The starting design is a 66-residue minibinder with three helices, modelled against a phage tail protein. Its structures and all effects on binding come from computation, so treat them as plausible estimates rather than measurements.

Target sequence: MNQHLIIGEFAFSVGGKTPISRMTRTTPGAFVEVPVVHGARSAFTGRANETININAKWLRTGAAEKVQTLRNMVDSVQQISDGQGNNLGKWTIKSLTEGRTELIEDGRAMVTEVQIQLMEYRNAD

Starting design: SEEEEMERRRAIARPLLDRAMELKARVKASDDPEERRRLRDEAYDLIDQGFDLVEDAPDFIWLYFP

Predicted structure:
């Protein structure tokens, strides 16, 4: 059971033919530099939401069903876990991009490129 | 070892994927609809066999789909 990431009930894995090619997580800092007359100083602005960007390239025509499963999650908050079983908290799919290449005669794609941007979801407190 | 088994699968898959790419090129060159269908069917069958062998090493497949 080797998994790259789990979004809700959707698992990214090599064995499931949905591997992740690249995943980057960005944690914005809460301090920024503010220009002042003689230089700059640090200011605390509160931490912005984290993001996770996922790039994947899936092979075979069955990938379209996997993308549709992800597409159905775009309007909801999802629990995410990493491949180590760590709970990463709640996130939303901010964007999902599907690229289709190597089309066959009925329009199905042998190569499906997937880009997902996840946005951290924090309760209003 | 897992590394030896992985390389063994890649060695078996490589000629299958190479042949499939050759067949795909022939499809593009053919003006005969029945030949195009036949060659494409064979190419995708070989690709499916190759994917089954190397699905635990997807970066290998991307050499064939840049």

The binder's second helix lies across strands and loops of the target, setting Tyr44 against target Ile104 and Met110, and Phe51 against target Leu59 and Arg60. The third helix and the tail add Pro58, Ile61, Trp62 and Phe65. Salt bridges join binder Lys24 to target Glu102, binder Arg40 to target Glu105, and binder Asp52 to target Lys17 and Arg60. All substitutions are in the binder, and each trial is compared with the working design, meaning the best so far.

Q: Binder Trp62, in the third helix, rests against target Ser21 and Lys57. What does Trp62Tyr do?

A: Predicted affinity is about the same, and Trp62 stays. Tyrosine keeps both contacts and adds a hydrogen bond to the backbone of target Lys57. Either aromatic ring seems able to cover this patch.

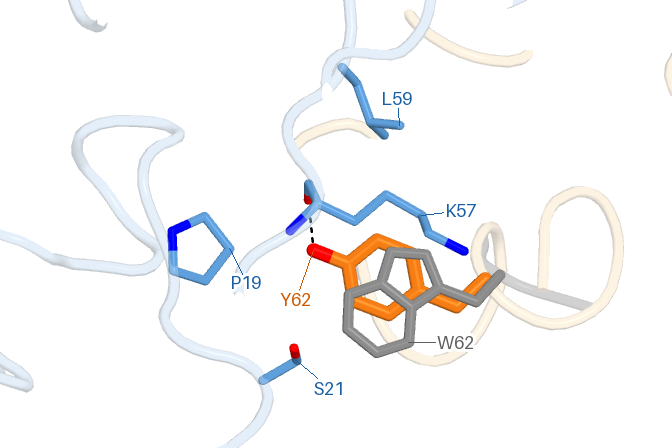
Trp62Tyr, with the old side chain in gray, the new one in orange, and target Pro19, Ser21, Lys57 and Leu59 in blue. The close-ups each come from a single predicted structure, whose polar contacts are dashed; the text follows the consensus of the predictions, so the two can differ.

Q: Pro66 ends the binder and just grazes target Lys57. How does Pro66Asp fare?

A: The calculation disfavors it. The variant cannot be placed reliably on the target, so there are no new contacts to read. Proline's rigidity may help hold the tail in position.

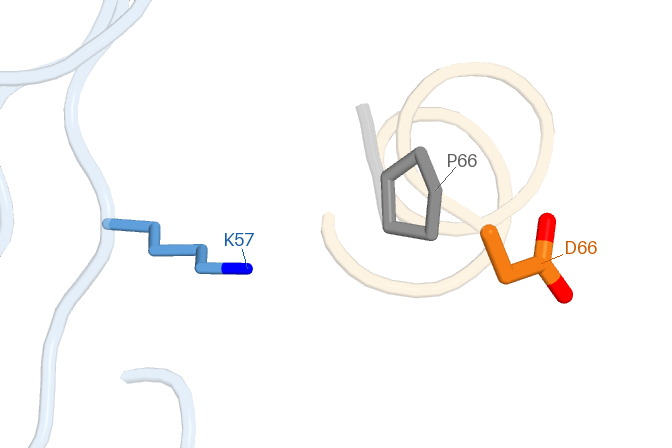
Pro66Asp beside target Lys57.

Q: Binder Asp45, in the second helix, has no lasting contact with the target. What follows from Asp45Ser?

A: The variant is far more likely to bind, by the model, and becomes the working design. Ser45 has no steady partner either. Elsewhere, binder Pro58 gains contact with target Ser21, and binder Asp48 loses a backbone hydrogen bond with target Arg60. These changes do not explain so large a gain.

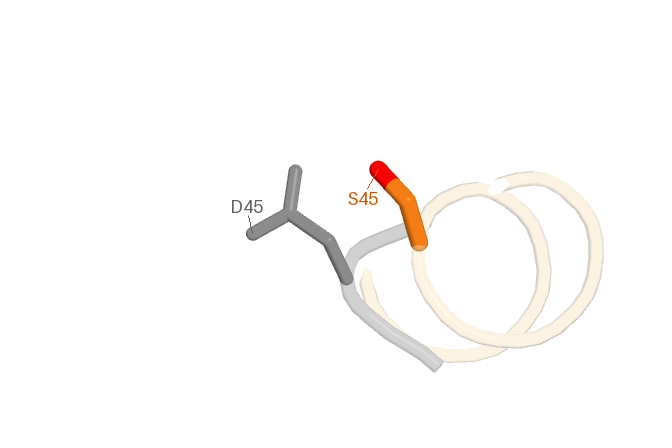
Asp45Ser, with no target residue near enough to draw.

Q: Asp56, in the loop before the binder's third helix, forms a salt bridge with target Arg60. What happens with Asp56Trp?

A: Predicted affinity is much lower. The indole lies against target Val14, Lys17 and Leu59, and the second helix gains some contacts, but both position 56 and binder Asp52 lose their salt bridges with target Arg60. In this setting, the lost charge pairing probably outweighs the added packing.

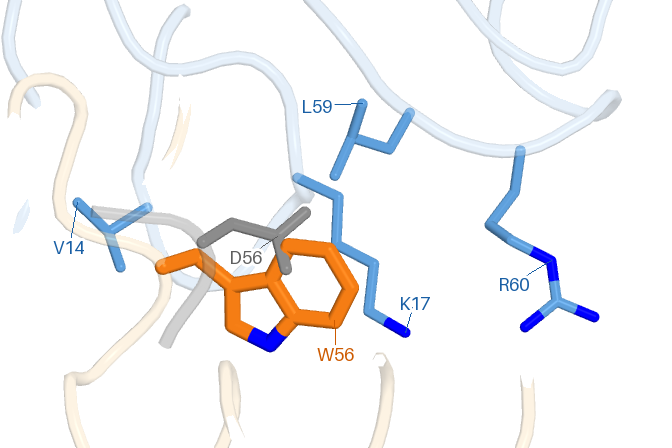
Asp56Trp with target Val14, Lys17, Leu59 and Arg60.

Q: Binder Asp48 also pairs with target Arg60, from the second helix. How does Asp48Gln compare?

A: It is strongly disfavored by the calculation. Glutamine makes a hydrogen bond to that arginine in place of the salt bridge, and binder Tyr44 loses its hydrogen bond to target Glu102. A neutral amide appears to be a poor substitute for the charge.

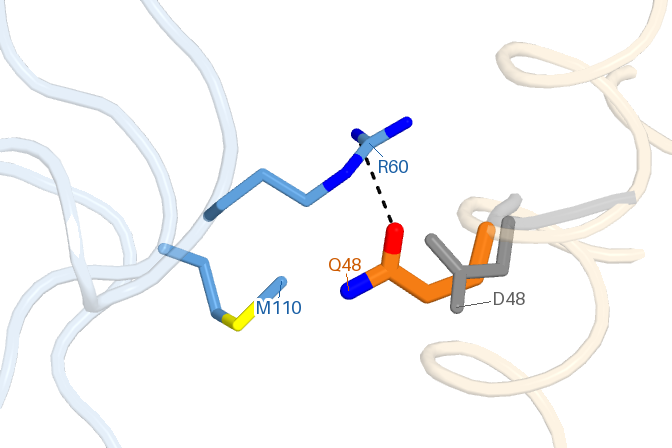
Asp48Gln near target Arg60 and Met110.

Q: Binder Asp31, in a loop, and Ser45 lack steady target contacts, while Asp56 pairs with target Arg60. What comes of Asp31Thr + Ser45Asp + Asp56Trp?

A: Predicted affinity is higher, and all three substitutions enter the working design. Thr31 has no regular partner, Asp45 now forms a salt bridge with target Arg60, and Trp56 covers target Val14, Lys17, Pro19 and Leu59. Binder Arg36 gains a salt bridge with target Glu105 and binder Arg40 settles against target Ile104 and Met110, though binder Asp52, Ile61 and Trp62 each lose a contact. Tryptophan alone is disfavored, so its companions matter. Plausibly Asp45 takes over the charge pairing that position 56 gives up, but a role for Thr31 cannot be excluded.

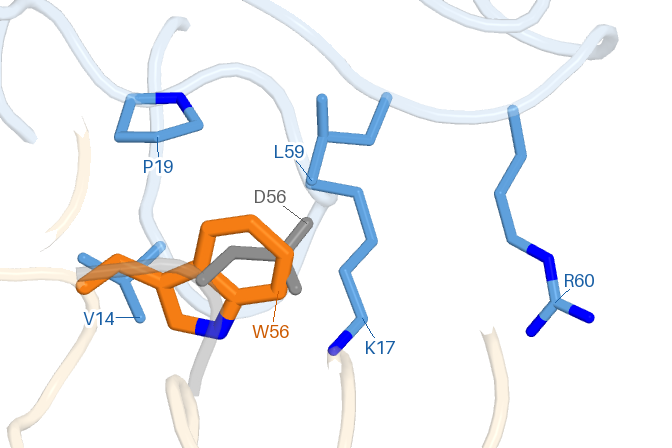
Asp56Trp among target Val14, Lys17, Pro19, Leu59 and Arg60.

Q: Binder Tyr44 touches target Leu59, Arg60 and Met110 and hydrogen-bonds to target Glu102. Binder Trp56 covers the patch around target Val14, and binder Pro58 meets target Ser21. What does Tyr44Gln + Trp56Val + Pro58Ser do?

A: By the model, binding is far less likely, and no dependable placement emerges. Removing two large rings and a rigid proline probably costs both packing and shape, though the three effects cannot be separated.

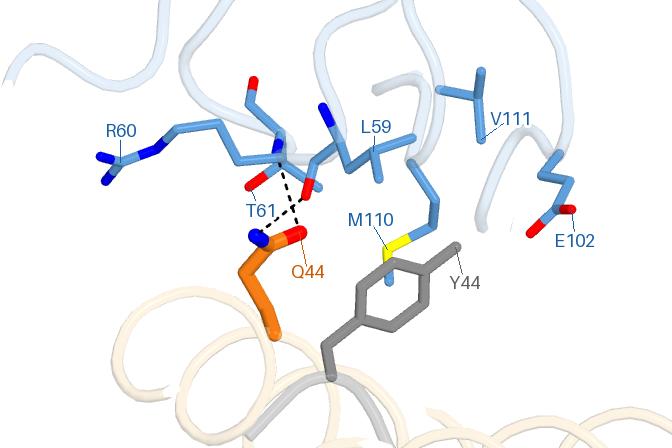
Tyr44Gln with target Leu59, Arg60, Thr61, Glu102, Met110 and Val111.

Q: Lys24, in the binder's first helix, pairs with target Glu102, while binder Tyr44 and Trp56 sit as just described. What about Lys24His + Tyr44Phe + Trp56Glu?

A: The calculation heavily disfavors this set and leaves its position uncertain. Histidine is mostly uncharged and phenylalanine lacks a hydroxyl, so both links to target Glu102 are presumably at risk. Glutamate also offers little to a largely nonpolar patch. Any of these could contribute.

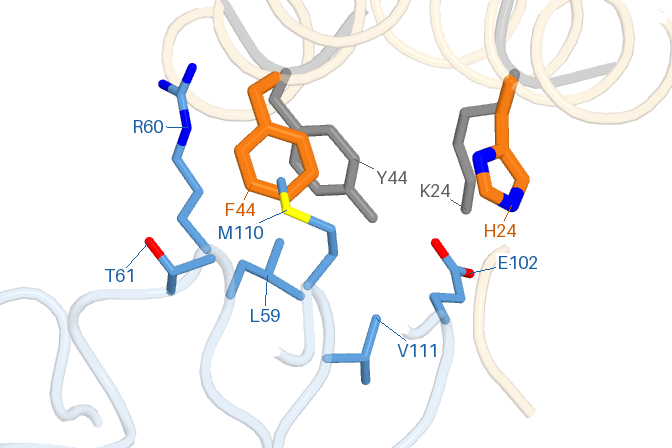
Tyr44Phe and Lys24His, overlaid on the earlier design's pose, with target Leu59, Arg60, Thr61, Glu102, Met110 and Val111.

Q: Binder Leu63, in the third helix, makes no consistent contact with the target. How does Leu63Glu turn out?

A: Predicted affinity is lower. Glutamate does not engage the target either, so the contacts offer no explanation. The leucine may support the binder's own fold.

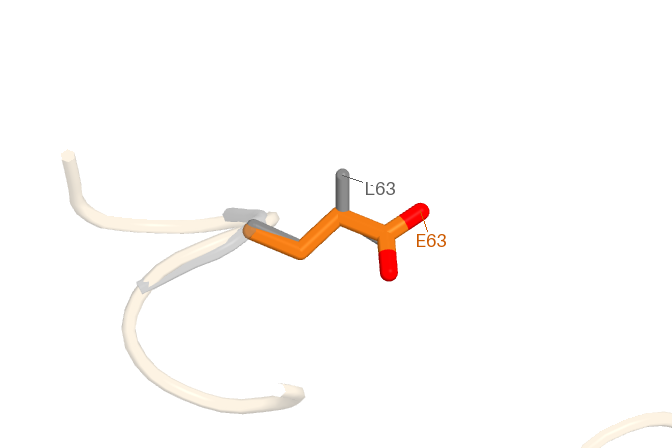
Leu63Glu, with no target residue within drawing range.

Q: Binder Ala25, in the first helix, has no steady partner, Asp45 pairs with target Arg60, and binder Trp56 covers its patch. What is the effect of Ala25Arg + Asp45Ser + Trp56Asp?

A: This variant is much less likely to bind, by the model. Arg25 and Ser45 make no lasting target contacts, and the binder shifts. Its Asp56 and Asp52 pair with target Arg60 again, but its Arg36 and Arg40 lose their salt bridges with target Glu105. Those losses and the missing indole may explain the drop. Ser45 and Asp56 coexist in an earlier working design, so Arg25 may also play a part.

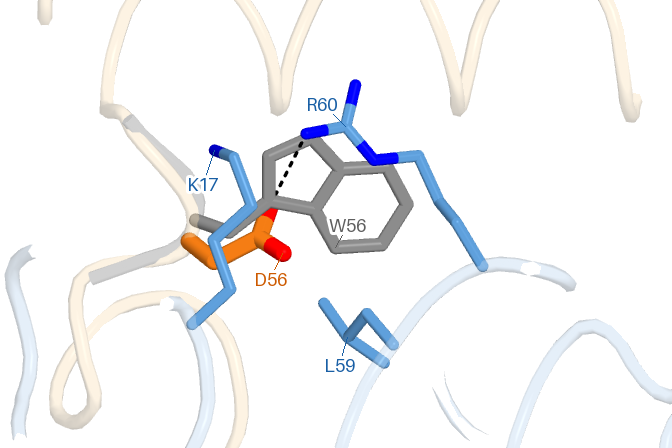
Trp56Asp, with the old binder overlaid on the new pose, beside target Lys17, Leu59 and Arg60.

Q: Binder Phe51 rests on target Leu59, and binder Ile61 brushes target Lys57. Binder Phe65 has a backbone hydrogen bond with that lysine and lies against target Leu59 and Val111. How does Phe51Glu + Ile61Glu + Phe65Leu fare?

A: Predicted affinity is far lower. Binder Glu51 only skims target Pro19 and Leu59, binder Glu61 has no steady contact, and binder Leu65 hardly reaches target Glu102. The binder moves, and its Trp56 loses most of its packing. Two new charges and a smaller side chain probably suit this nonpolar surface poorly.

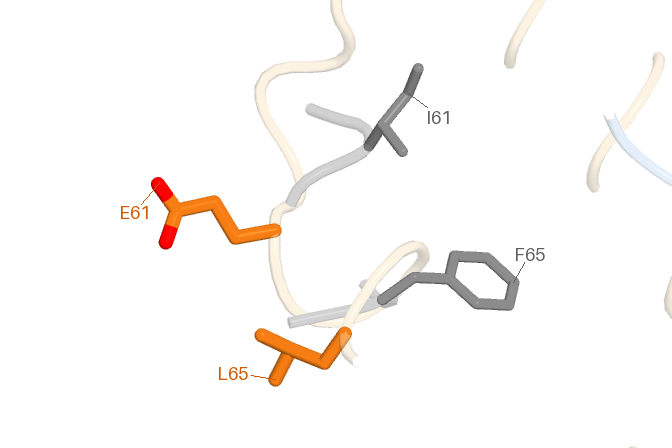
Phe65Leu and Ile61Glu, with the old binder overlaid on the new pose and no target residue close enough to show.

Q: Binder Ile47, in the second helix, lightly touches target Leu59. What does Ile47Val change?

A: It is strongly disfavored by the calculation. Valine keeps the light touch and binder Phe65 gains contact with target Glu102, but binder Tyr44 leaves target Leu59 and binder Asp52 loses its salt bridge with target Lys17. Isoleucine's extra carbon may brace neighboring side chains.

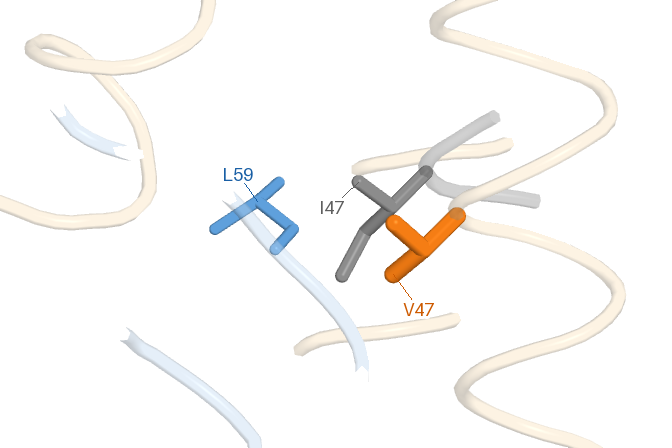
Ile47Val next to target Leu59.

Q: In the binder's tail, Phe65 engages target Lys57, Leu59 and Val111. What results from Phe65Asn?

A: Binding is much less likely, by the model. Asparagine merely grazes target Lys57, without the packing or the backbone hydrogen bond. A small polar group seems unable to anchor the tail on these strands.

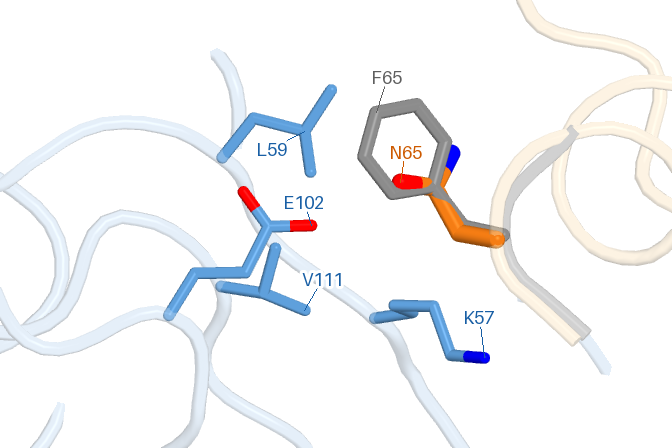
Phe65Asn with target Lys57, Leu59, Glu102 and Val111.

Q: Binder Arg40 lies along target Ile104 and Met110 and pairs with target Glu105, while binder Tyr44 and Phe65 both meet target Leu59. What happens with Arg40Trp + Tyr44Glu + Phe65Gln?

A: Predicted affinity falls steeply, and the model finds no trustworthy arrangement. The set removes a positive charge and two aromatic side chains, and binder Glu44 might repel target Glu102. No single substitution can be blamed.

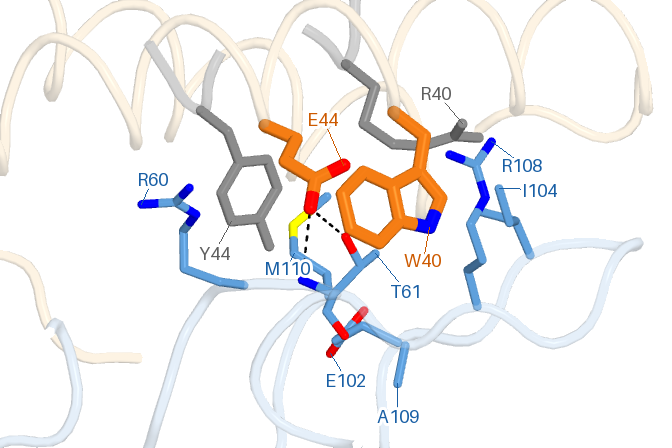
Tyr44Glu and Arg40Trp with target Arg60, Thr61, Glu102, Ile104, Arg108, Ala109 and Met110.

Q: Binder Pro58, in the third helix, rests against target Ser21. What does Pro58Ile do?

A: Predicted affinity is much lower. Isoleucine touches the same serine, and binder Tyr44 gains a backbone hydrogen bond with target Arg60, so the contacts leave the result unexplained. Proline may help set the start of this helix.

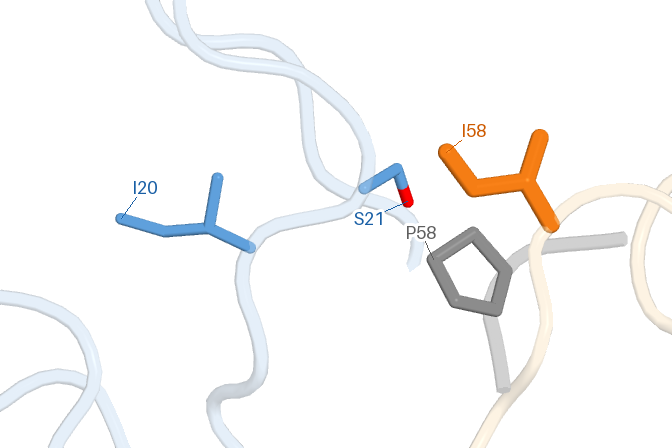
Pro58Ile beside target Ile20 and Ser21.

Q: Binder Phe65 sits on target Leu59 and Val111 and has a backbone hydrogen bond with target Lys57. How does Phe65Tyr compare?

A: The calculation disfavors it by a wide margin. Tyrosine keeps those contacts and also leans on target Lys57, while binder Trp56 loses touch with target Lys17. The contacts hardly account for the size of the drop. Partly burying a hydroxyl may be costly.

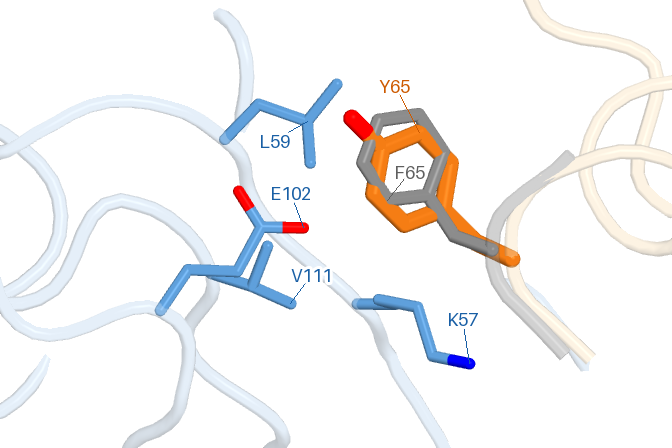
Phe65Tyr with target Lys57, Leu59, Glu102 and Val111.

Q: Binder Arg40 and Asp48 pair with target Glu105 and Arg60 respectively, and binder Phe65 lies on the target's strands. What follows from Arg40Trp + Asp48His + Phe65Trp?

A: By the model, the variant is far less likely to bind, and its placement is unresolved. Lost charge pairs and two bulky indoles are both plausible causes.

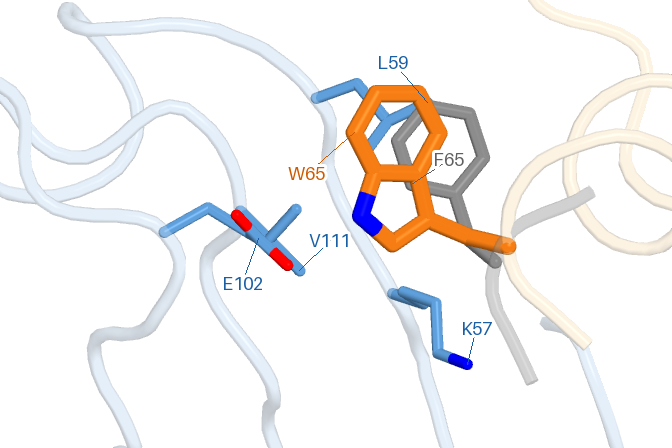
Phe65Trp near target Lys57, Leu59, Glu102 and Val111.

Q: Binder Arg36 and Asp45, in the second helix, pair with target Glu105 and Arg60 respectively, and binder Trp56 spans target Val14, Lys17, Pro19 and Leu59. What about Arg36Tyr + Asp45Gln + Trp56Tyr?

A: Predicted affinity is far lower. Tyr36 only brushes target Ile104 and Glu105, binder Gln45 has no steady partner, and binder Tyr56 covers just target Lys17 and Leu59. Weaker charge pairing and reduced packing probably act together.

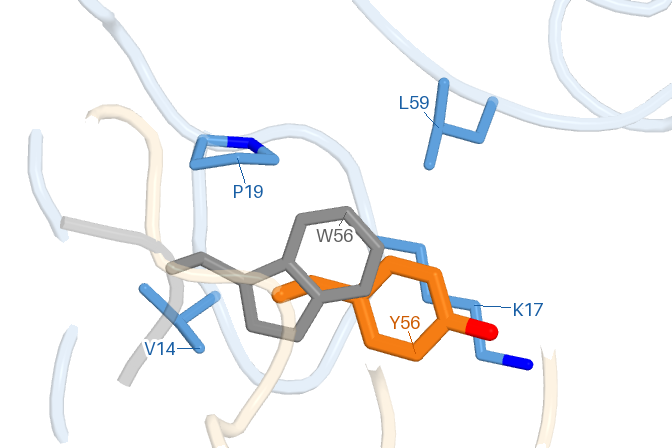
Trp56Tyr with target Val14, Lys17, Pro19 and Leu59.

The best design overall differs from the start by Asp31Thr + Asp56Trp, with position 45 back at aspartate. Its predicted affinity is far higher than the start's, and its interface is modelled with confidence.

Final design: SEEEEMERRRAIARPLLDRAMELKARVKASTDPEERRRLRDEAYDLIDQGFDLVEWAPDFIWLYFP

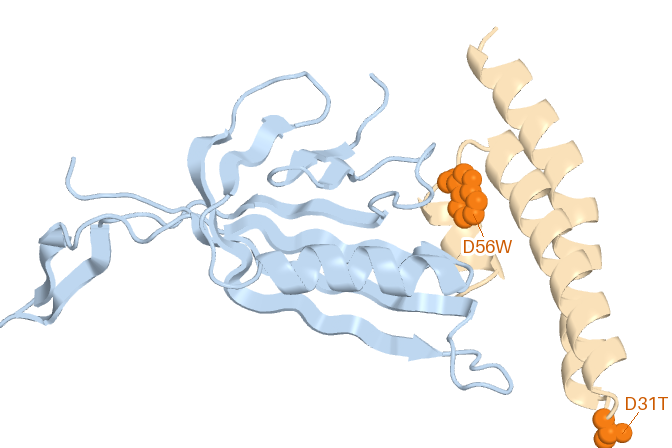
The whole final complex, with the target pale blue, the binder pale orange, and the Asp31Thr and Asp56Trp side chains as orange spheres.

The predictions favor a binder that surrounds target Leu59 with aromatic side chains: Tyr44, Phe51, Trp56 and Phe65. The evidence is most direct at position 65, where even tyrosine is strongly disfavored. Trp56 is favored in the company of Asp45 and Thr31, and disfavored with Ser45 and Asp31.

Around that core, the predictions favor matching charges: binder Asp45 and Asp48 for target Arg60, binder Asp52 for target Lys17, binder Lys24 for target Glu102, and binder Arg36 and Arg40 for target Glu105. They argue against making the aromatic core polar, neutralizing binder Asp48, or assuming that binder Ile47, Pro58, Leu63 and Pro66 are free to change because they touch little of the target.